Side-chain swaps in a minibinder against a RimI-like acetylase

A surface that mixes acidic and basic side chains with an exposed aromatic ring poses two problems at once: a binder has to cover the nonpolar part and place its own charges among neighbours of both signs. The site studied here, on the ribosomal protein S18 acetylase RimI-like enzyme from Stackebrandtia, was such a surface. The binder was a helical protein of 78 residues. All structures and binding changes came from a computational model, and none was measured.

Target sequence: MTPSEIAPPVGIVVRPATEDDLAEIGRIAVDAYRADGQLSDESAYERALRDASQRARYSELLVAVDSDRVVGSVALCEPGTRLAEVCRPGELEFRMLSVDPFAQGRGVGTILAGACLDRARQRGCDAVVISTRDELAKTAQRMYRRLGFERLPDRDWIPEGTDIRLITWRHDLTVSV

Starting binder: DRKELMFFLRDIATDLDEEDRRKFFQLLYKAKKNRDIEYFKKAQFIMYNHIKKKGYSDEDLIKLIKAFSALYINVFNQ

In silico complex, binder last:
């Protein structure tokens, strides 16, 4: 390679999760959401974040890996499956995107979200949808806007048994060719 | 380097009991949100007490101090 162009540093690989990753996926999800202020002390949401086995059963899990260490994860959910909340036929939903607090500032979240968009394109989906906490997760919201997600207020929702408002975002995949 | 220091902190955090680990990450959030170093110092104290109880070497203590200097930048200067 000549001095005129330098490739980004190689370091982070996205791959499907294996059974051996599940404990780290759960740990990272809880730690990341707690470090971002998205968890209270005791909640059903904390249990859902920790239970990576249930996510693996009902969705496709991707992990971001650095030197054989898991540093982030995300769940891809198809319409009509147990973990899908806001997607409709022809769309893909991703949930519980989390980055290890000790791996912040390295673009891991952007890499994972990009992998989700690529996977949705490979599956021929019309769009990707996600939900974020309304008053928290400001960094995640900025990332989604930067990646071309737009607000879809008609699908905002409050999970049953909570007072937590989630706002929905959609990235259209049918226009960009 | 900085990545190795962060993985060192991660390894210690993973070894904390659940109550201390919950407090640690909640304190980091409060430090960042409130721009308040006293929350950060409380988070450091959790790790220091853990290291002390586990009998870590002087080299590990020095590494912990360096690792917290690097973490400070992540929390306050992002």
């Amino acid at each position: 390679m000549t001095p005129s162009e330098i490739a980004p540093p190689v370091g982070i690989v996205v791959r499907p999760a294996t059974e051996d990753d599940l404990a780290e996926i759960g740990r990272i999800a809880v730690d990341a959401y707690r470090a971002d202020g998205q968890l209270s002390d005791e909640s059903a949401y904390e249990r859902a974040l920790r239970d990576a086995s249930q996510r693996a059963r009902y969705s496709e899990l991707l992990v971001a890996v650095d030197s054989d260490r898991v540093v982030g994860s995300v769940a891809l959910c198809e319409p009509g499956t147990r973990l899908a909340e806001v997607c409709r036929p022809g769309e893909l939903e991703f949930r519980m995107l989390s980055v290890d607090p000790f791996a912040q500032g390295r673009g891991v979240g952007t890499i994972l979200a990009g992998a989700c968009l690529d996977r949705a394109r490979q599956r021929g989906c019309d769009a990707v949808v996600i939900s974020t906490r309304d008053e928290l997760a400001k960094t995640a919201q900025r990332m989604y806007r930067r990646l071309g997600f737009e607000r879809l207020p008609d699908r905002d929702w409050i999970p049953e048994g909570t007072d937590i408002r989630l706002i929905t975002w959609r990235h259209d995949l049918t226009v960009s060719v | 380097d900085r990545k190795e220091l962060m993985f060192f902190l991660r390894d210690i955090a993973t070894d904390l009991d659940e109550e201390d680990r919950r407090k640690f990450f909640q304190l980091l959030y409060k430090a960042k949100k409130n721009r308040d170093i006293e929350y950060f110092k409380k988070a450091q104290f959790i790790m220091y007490n853990h290291i002390k109880k586990k009998g870590y070497s002087d080299e590990d203590l020095i590494k912990l101090i360096k690792a917290f200097s690097a973490l400070y930048i992540n929390v306050f200067n992002q």

The binder initially engaged the target through its first two helices. Its Met6, Leu9, Arg10, Ala13, Phe24 and Phe25 surrounded Phe102 on a target loop. Binder Lys3, Arg10, Glu18 and Arg21 formed salt bridges, while Tyr29 rested on target Ala35, Asp36 and Gly37. Each variant was compared with the parent sequence, meaning the best design up to that point.

1. With F7N, the modelled complex seemed about as tightly bound. Binder Phe7, in helix 1, had lain against Arg69 and Val71 on a target strand, and the smaller, polar Asn7 reached only Arg69. A new salt bridge from binder Asp11 to Arg69 may have offset the lost packing, although binder Arg10 also came near that positive charge. The swap was not kept.

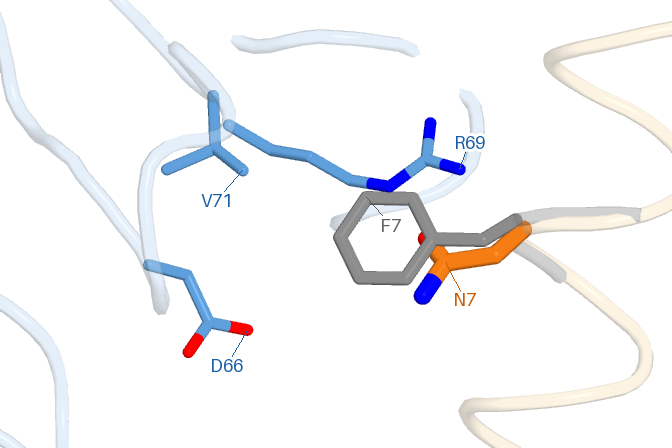
F7N beside target Asp66, Arg69 and Val71, with the old side chain in gray, the new one in orange and target residues in blue. Here and below, any dashes link polar atoms that lie close in one sampled model; the text goes by what most predictions agree on, which may be fewer bonds.

2. With R21Q, the prediction was that the binder might well bind far less avidly. Arg21, in binder helix 2, had leaned on target Arg27 and paired with target Asp31. The variant could not be placed reliably, so its contacts were unknown. Glutamine is shorter and neutral, making loss of the salt bridge a plausible cause. Arg21 stayed.

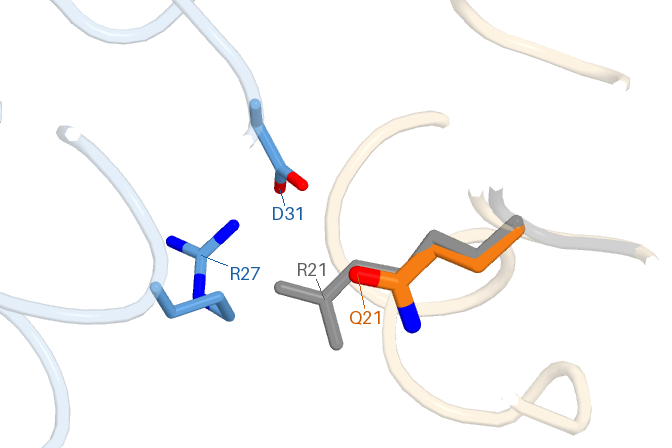
R21Q laid onto the parent's pose, with target Arg27 and Asp31.

3. When F7Q/A13V was introduced, the model showed looser binding. Binder Gln7 only grazed target Asp66 and Arg69, where phenylalanine had covered Arg69 and Val71. Val13, also in helix 1, met target Phe102 as alanine had. The bridge from binder Asp11 reappeared, while binder Tyr29 lost target Ala35. Since asparagine had been tolerated at position 7, losing the ring seemed an incomplete explanation; the branched valine, less suited to a helix, may have contributed. Both swaps were dropped.

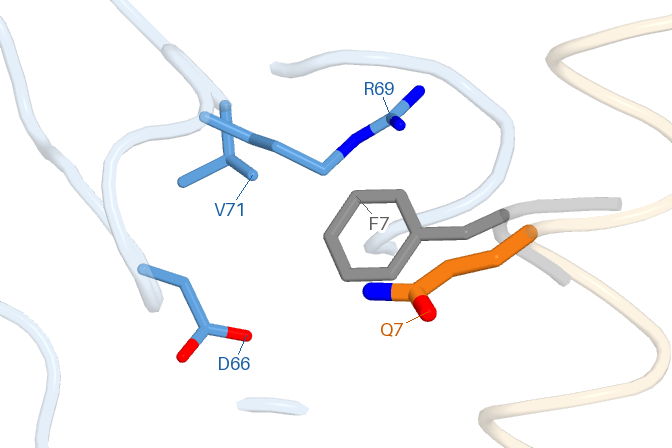
F7Q with target Asp66, Arg69 and Val71.

4. Logged R22Q/Q26T. Predicted affinity for the target: improved. In binder helix 2, Arg22 had pressed against target Arg34, bringing two positive charges together. Gln22 preserved the packing without the charge and added a hydrogen bond to target Asp41. Binder position 26 had no lasting target contact before or after. The altered contacts at 22 may have helped, but an indirect effect of Thr26 could not be excluded. This variant became the parent sequence.

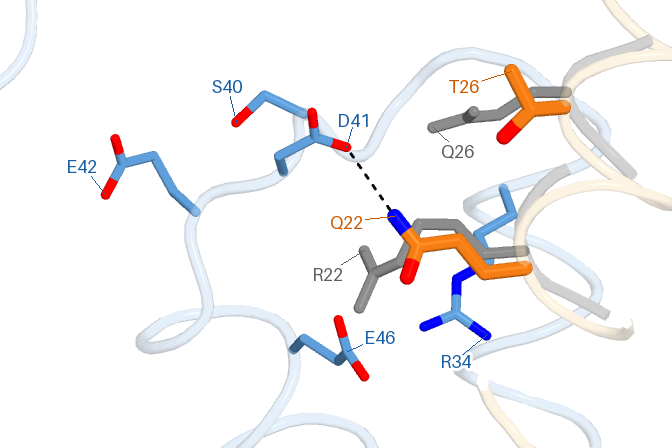
R22Q/Q26T with target Arg34, Ser40, Asp41, Glu42 and Glu46.

5. Predicted affinity class for Q22D/M47W: severely compromised. Binder Gln22 had touched target Arg34 and Asp41, while Met47, in helix 3, had just brushed target Phe102. No dependable arrangement emerged for the variant. Aspartate may have been repelled by target Asp41 and Glu46, or the bulky tryptophan may have crowded the residues around Phe102. Neither swap was carried forward.

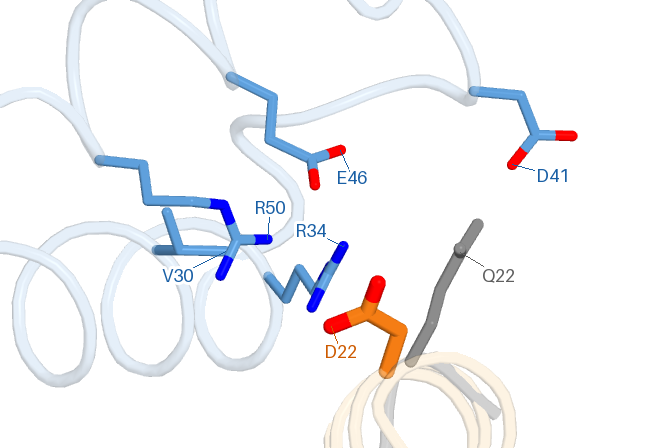
Q22D superimposed on the parent's pose, with target Val30, Arg34, Asp41, Glu46 and Arg50.

6. What L9A/R10M did to computed binding was weaken it greatly. Both helix 1 residues had flanked target Phe102. Binder Arg10 had also bridged target Glu24 and Asp100 and hydrogen-bonded to the backbone of Val70. The model could not settle on a placement for the variant. Methionine cannot replace those polar interactions, which probably mattered, though shortening leucine could also have cost packing. The parent sequence stood.

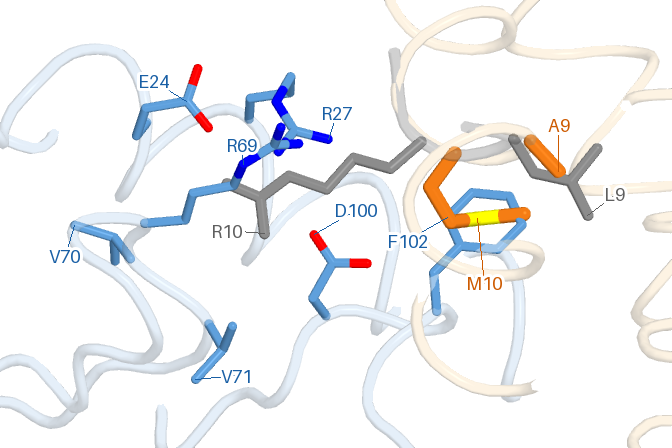
L9A/R10M laid onto the parent's pose, with target residues including Glu24, Val70, Asp100 and Phe102.

7. With Q44K, the modelled complex seemed more tightly bound. Neither glutamine nor lysine at this helix 3 position made persistent contact with the target. The only gain was elsewhere, where binder Lys3 now nestled against its salt-bridge partner, target Asp66. The contacts did not readily explain the improvement. Lys44 entered the parent sequence.

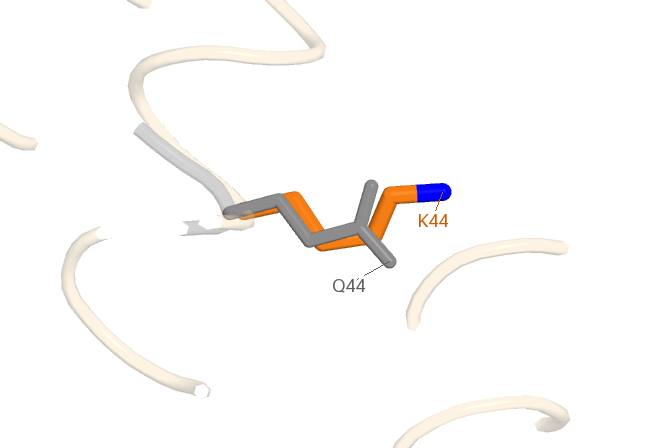
Q44K, with no target residue near enough to be drawn.

8. With T14N/E59K, the binder was expected to bind much as before. Thr14, in helix 1, had rested on target Arg27, which Asn14 only skimmed. Position 59, in helix 4, stayed out of the interface with either charge. Binder Arg21 replaced Arg10 as the like charge near Arg27, perhaps an even trade. The swaps were set aside.

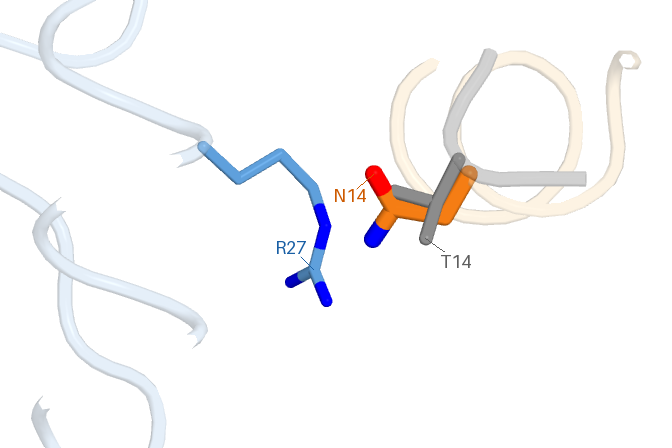
T14N with target Arg27.

9. When F7L/R21V was introduced, the prediction was far looser binding. Binder Phe7 had covered target Arg69 and Val71, and binder Arg21 had paired with target Asp31; the variant's position was too uncertain to assign contacts. Position 7 had tolerated asparagine, whereas replacing Arg21 alone had been very costly, so suspicion fell mainly on Val21, which cannot form a salt bridge. Both swaps were discarded.

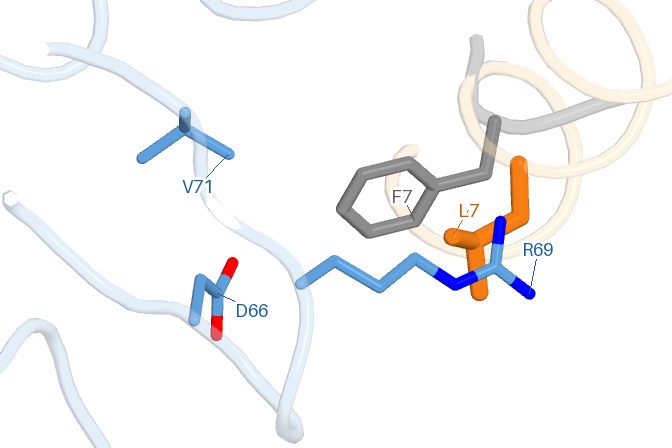
F7L overlaid on the parent's pose, with target Asp66, Arg69 and Val71.

10. Logged K3R/Q22A. Computed affinity for the target: improved. In binder helix 1, Arg3 kept lysine's salt bridge to target Asp66, hydrogen bond to Ser67 and contact with Arg106, but lost the packing on Asp66 and approached the positive Arg69. Binder Ala22 still touched target Arg34, without the hydrogen bond to Asp41. These contacts offered no clear gain. Alanine's preference for helices or arginine's broader charged group may have helped. Both swaps joined the parent sequence.

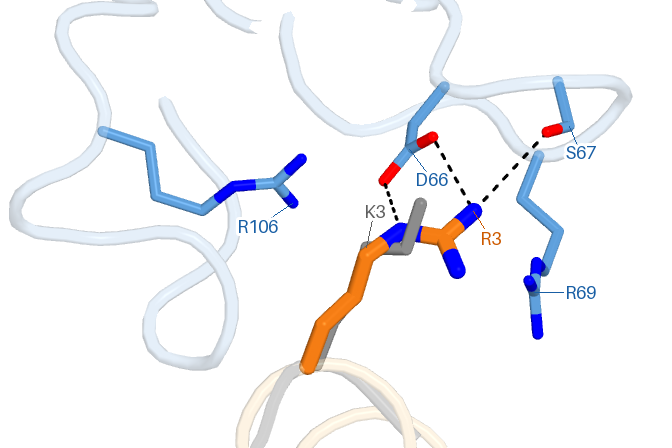
K3R with target Asp66, Ser67, Arg69 and Arg106.

11. Predicted affinity class for T14N/D17E: essentially unaltered. Binder Asn14 exchanged threonine's packing on target Arg27 for glancing contact with Glu24 and Arg27. Position 17, in a binder loop, remained acidic and without a regular partner. This again suggested that close packing at 14 contributed little. Neither swap was retained.

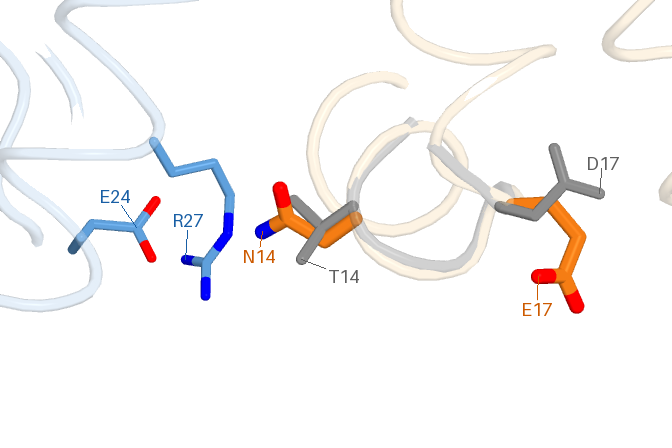
T14N/D17E with target Glu24 and Arg27.

12. What E38K/N74R did to modelled binding was leave it about as it was. The charge reversal in binder helix 3 lay outside the interface. In helix 4, Arg74 reached target Gln104, lying against it and hydrogen-bonding to its backbone, where asparagine had found no lasting partner. The parent sequence was unchanged.

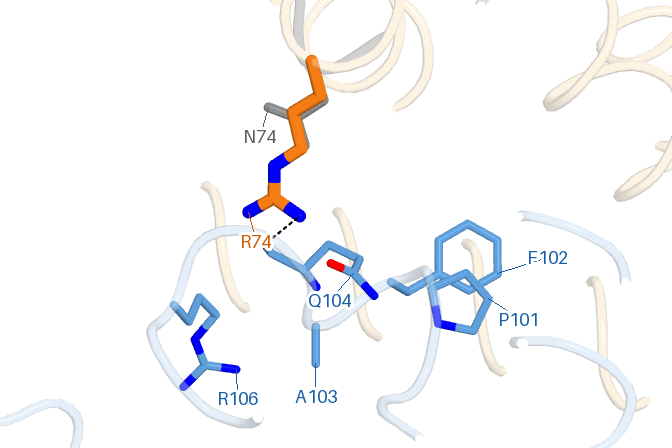
N74R with target Pro101, Phe102, Ala103, Gln104 and Arg106.

13. With N74R alone, the predicted complex seemed about as tightly bound. Binder Arg74 added hydrogen bonds to the backbones of target Phe102 and Gln104. The cost of ordering and desolvating a long, charged side chain may have cancelled their benefit, and it now seemed unlikely that E38K had masked a gain. Asn74 stayed.

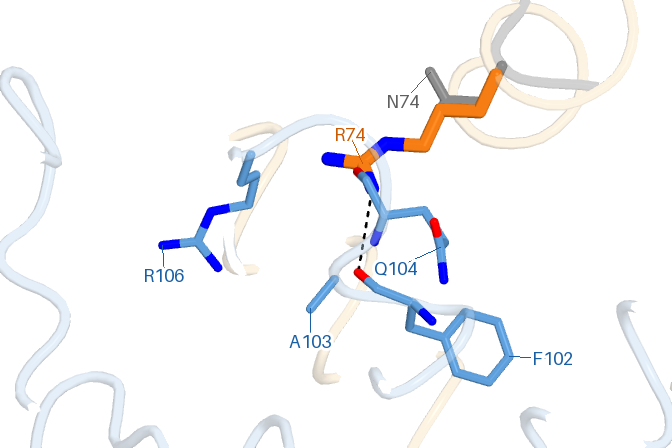
N74R with target Phe102, Ala103, Gln104 and Arg106.

14. With A22R, the model suggested that the binder might well bind as before. The restored Arg22 touched target Arg34 as alanine had, bringing back the like charge but also bridging to target Glu42. Binder Glu18 gained a bridge to Arg34, and binder Arg21 traded one positive neighbour for another. Attraction and repulsion may have balanced, which cautioned against crediting variant 4 simply to charge removal. Ala22 remained.

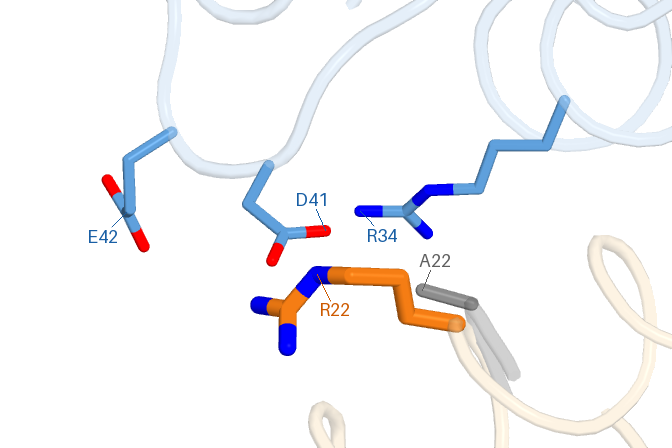
A22R with target Arg34, Asp41 and Glu42.

15. When E4D was introduced, computed binding held roughly steady. In the parent sequence, Glu4 of helix 1 had formed a salt bridge with target Arg69. Aspartate, one methylene shorter, lost it, suggesting that this ion pair was worth little. The swap was not adopted.

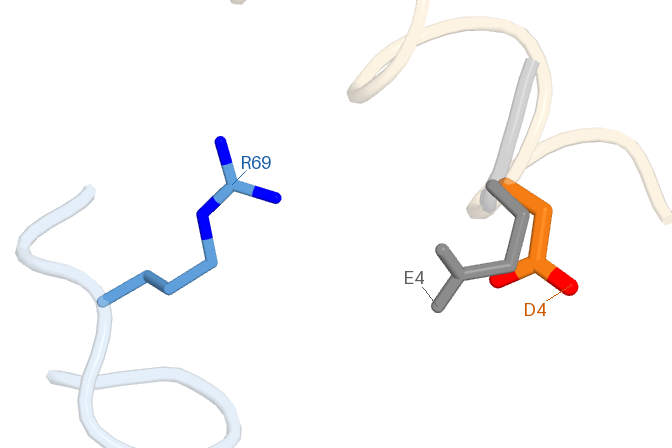
E4D with target Arg69.

The best design overall was variant 10, which carried K3R/R22A/Q26T/Q44K relative to the start. It was predicted to bind far better than the starting binder, and its interface was modelled with confidence.

Final binder: DRRELMFFLRDIATDLDEEDRAKFFTLLYKAKKNRDIEYFKKAKFIMYNHIKKKGYSDEDLIKLIKAFSALYINVFNQ

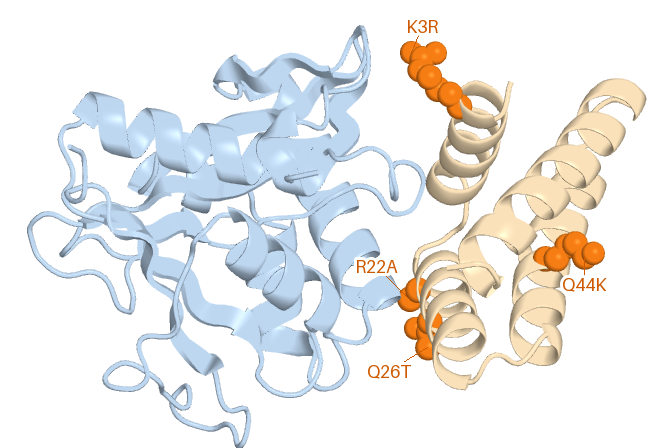
The final complex, with the target in pale blue, the binder in pale orange and side chains that differ from the start as orange spheres.

The predictions favored a binder that enclosed target Phe102 with nonpolar Met6, Leu9, Ala13, Phe24 and Phe25, although none of these was tested alone. They favored two arginines beside that cluster: Arg21 facing target Asp31 and, on evidence from a double swap, Arg10 between target Glu24 and Asp100. The best design also had Arg3 against target Asp66 and Ala22 against target Arg34, with Thr26 and Lys44 outside the interface. Arginine served about equally well at 22, and binder positions 4, 7, 14 and 74 tolerated some change.

The swaps to avoid, by these predictions, were those removing Arg21, along with the pairs L9A/R10M, Q22D/M47W and, less severely, F7Q/A13V. Each of those pairs changed the size of a side chain beside target Phe102. Preserving that cluster and its neighbouring salt bridges appeared to matter more than adding polar contacts at the rim.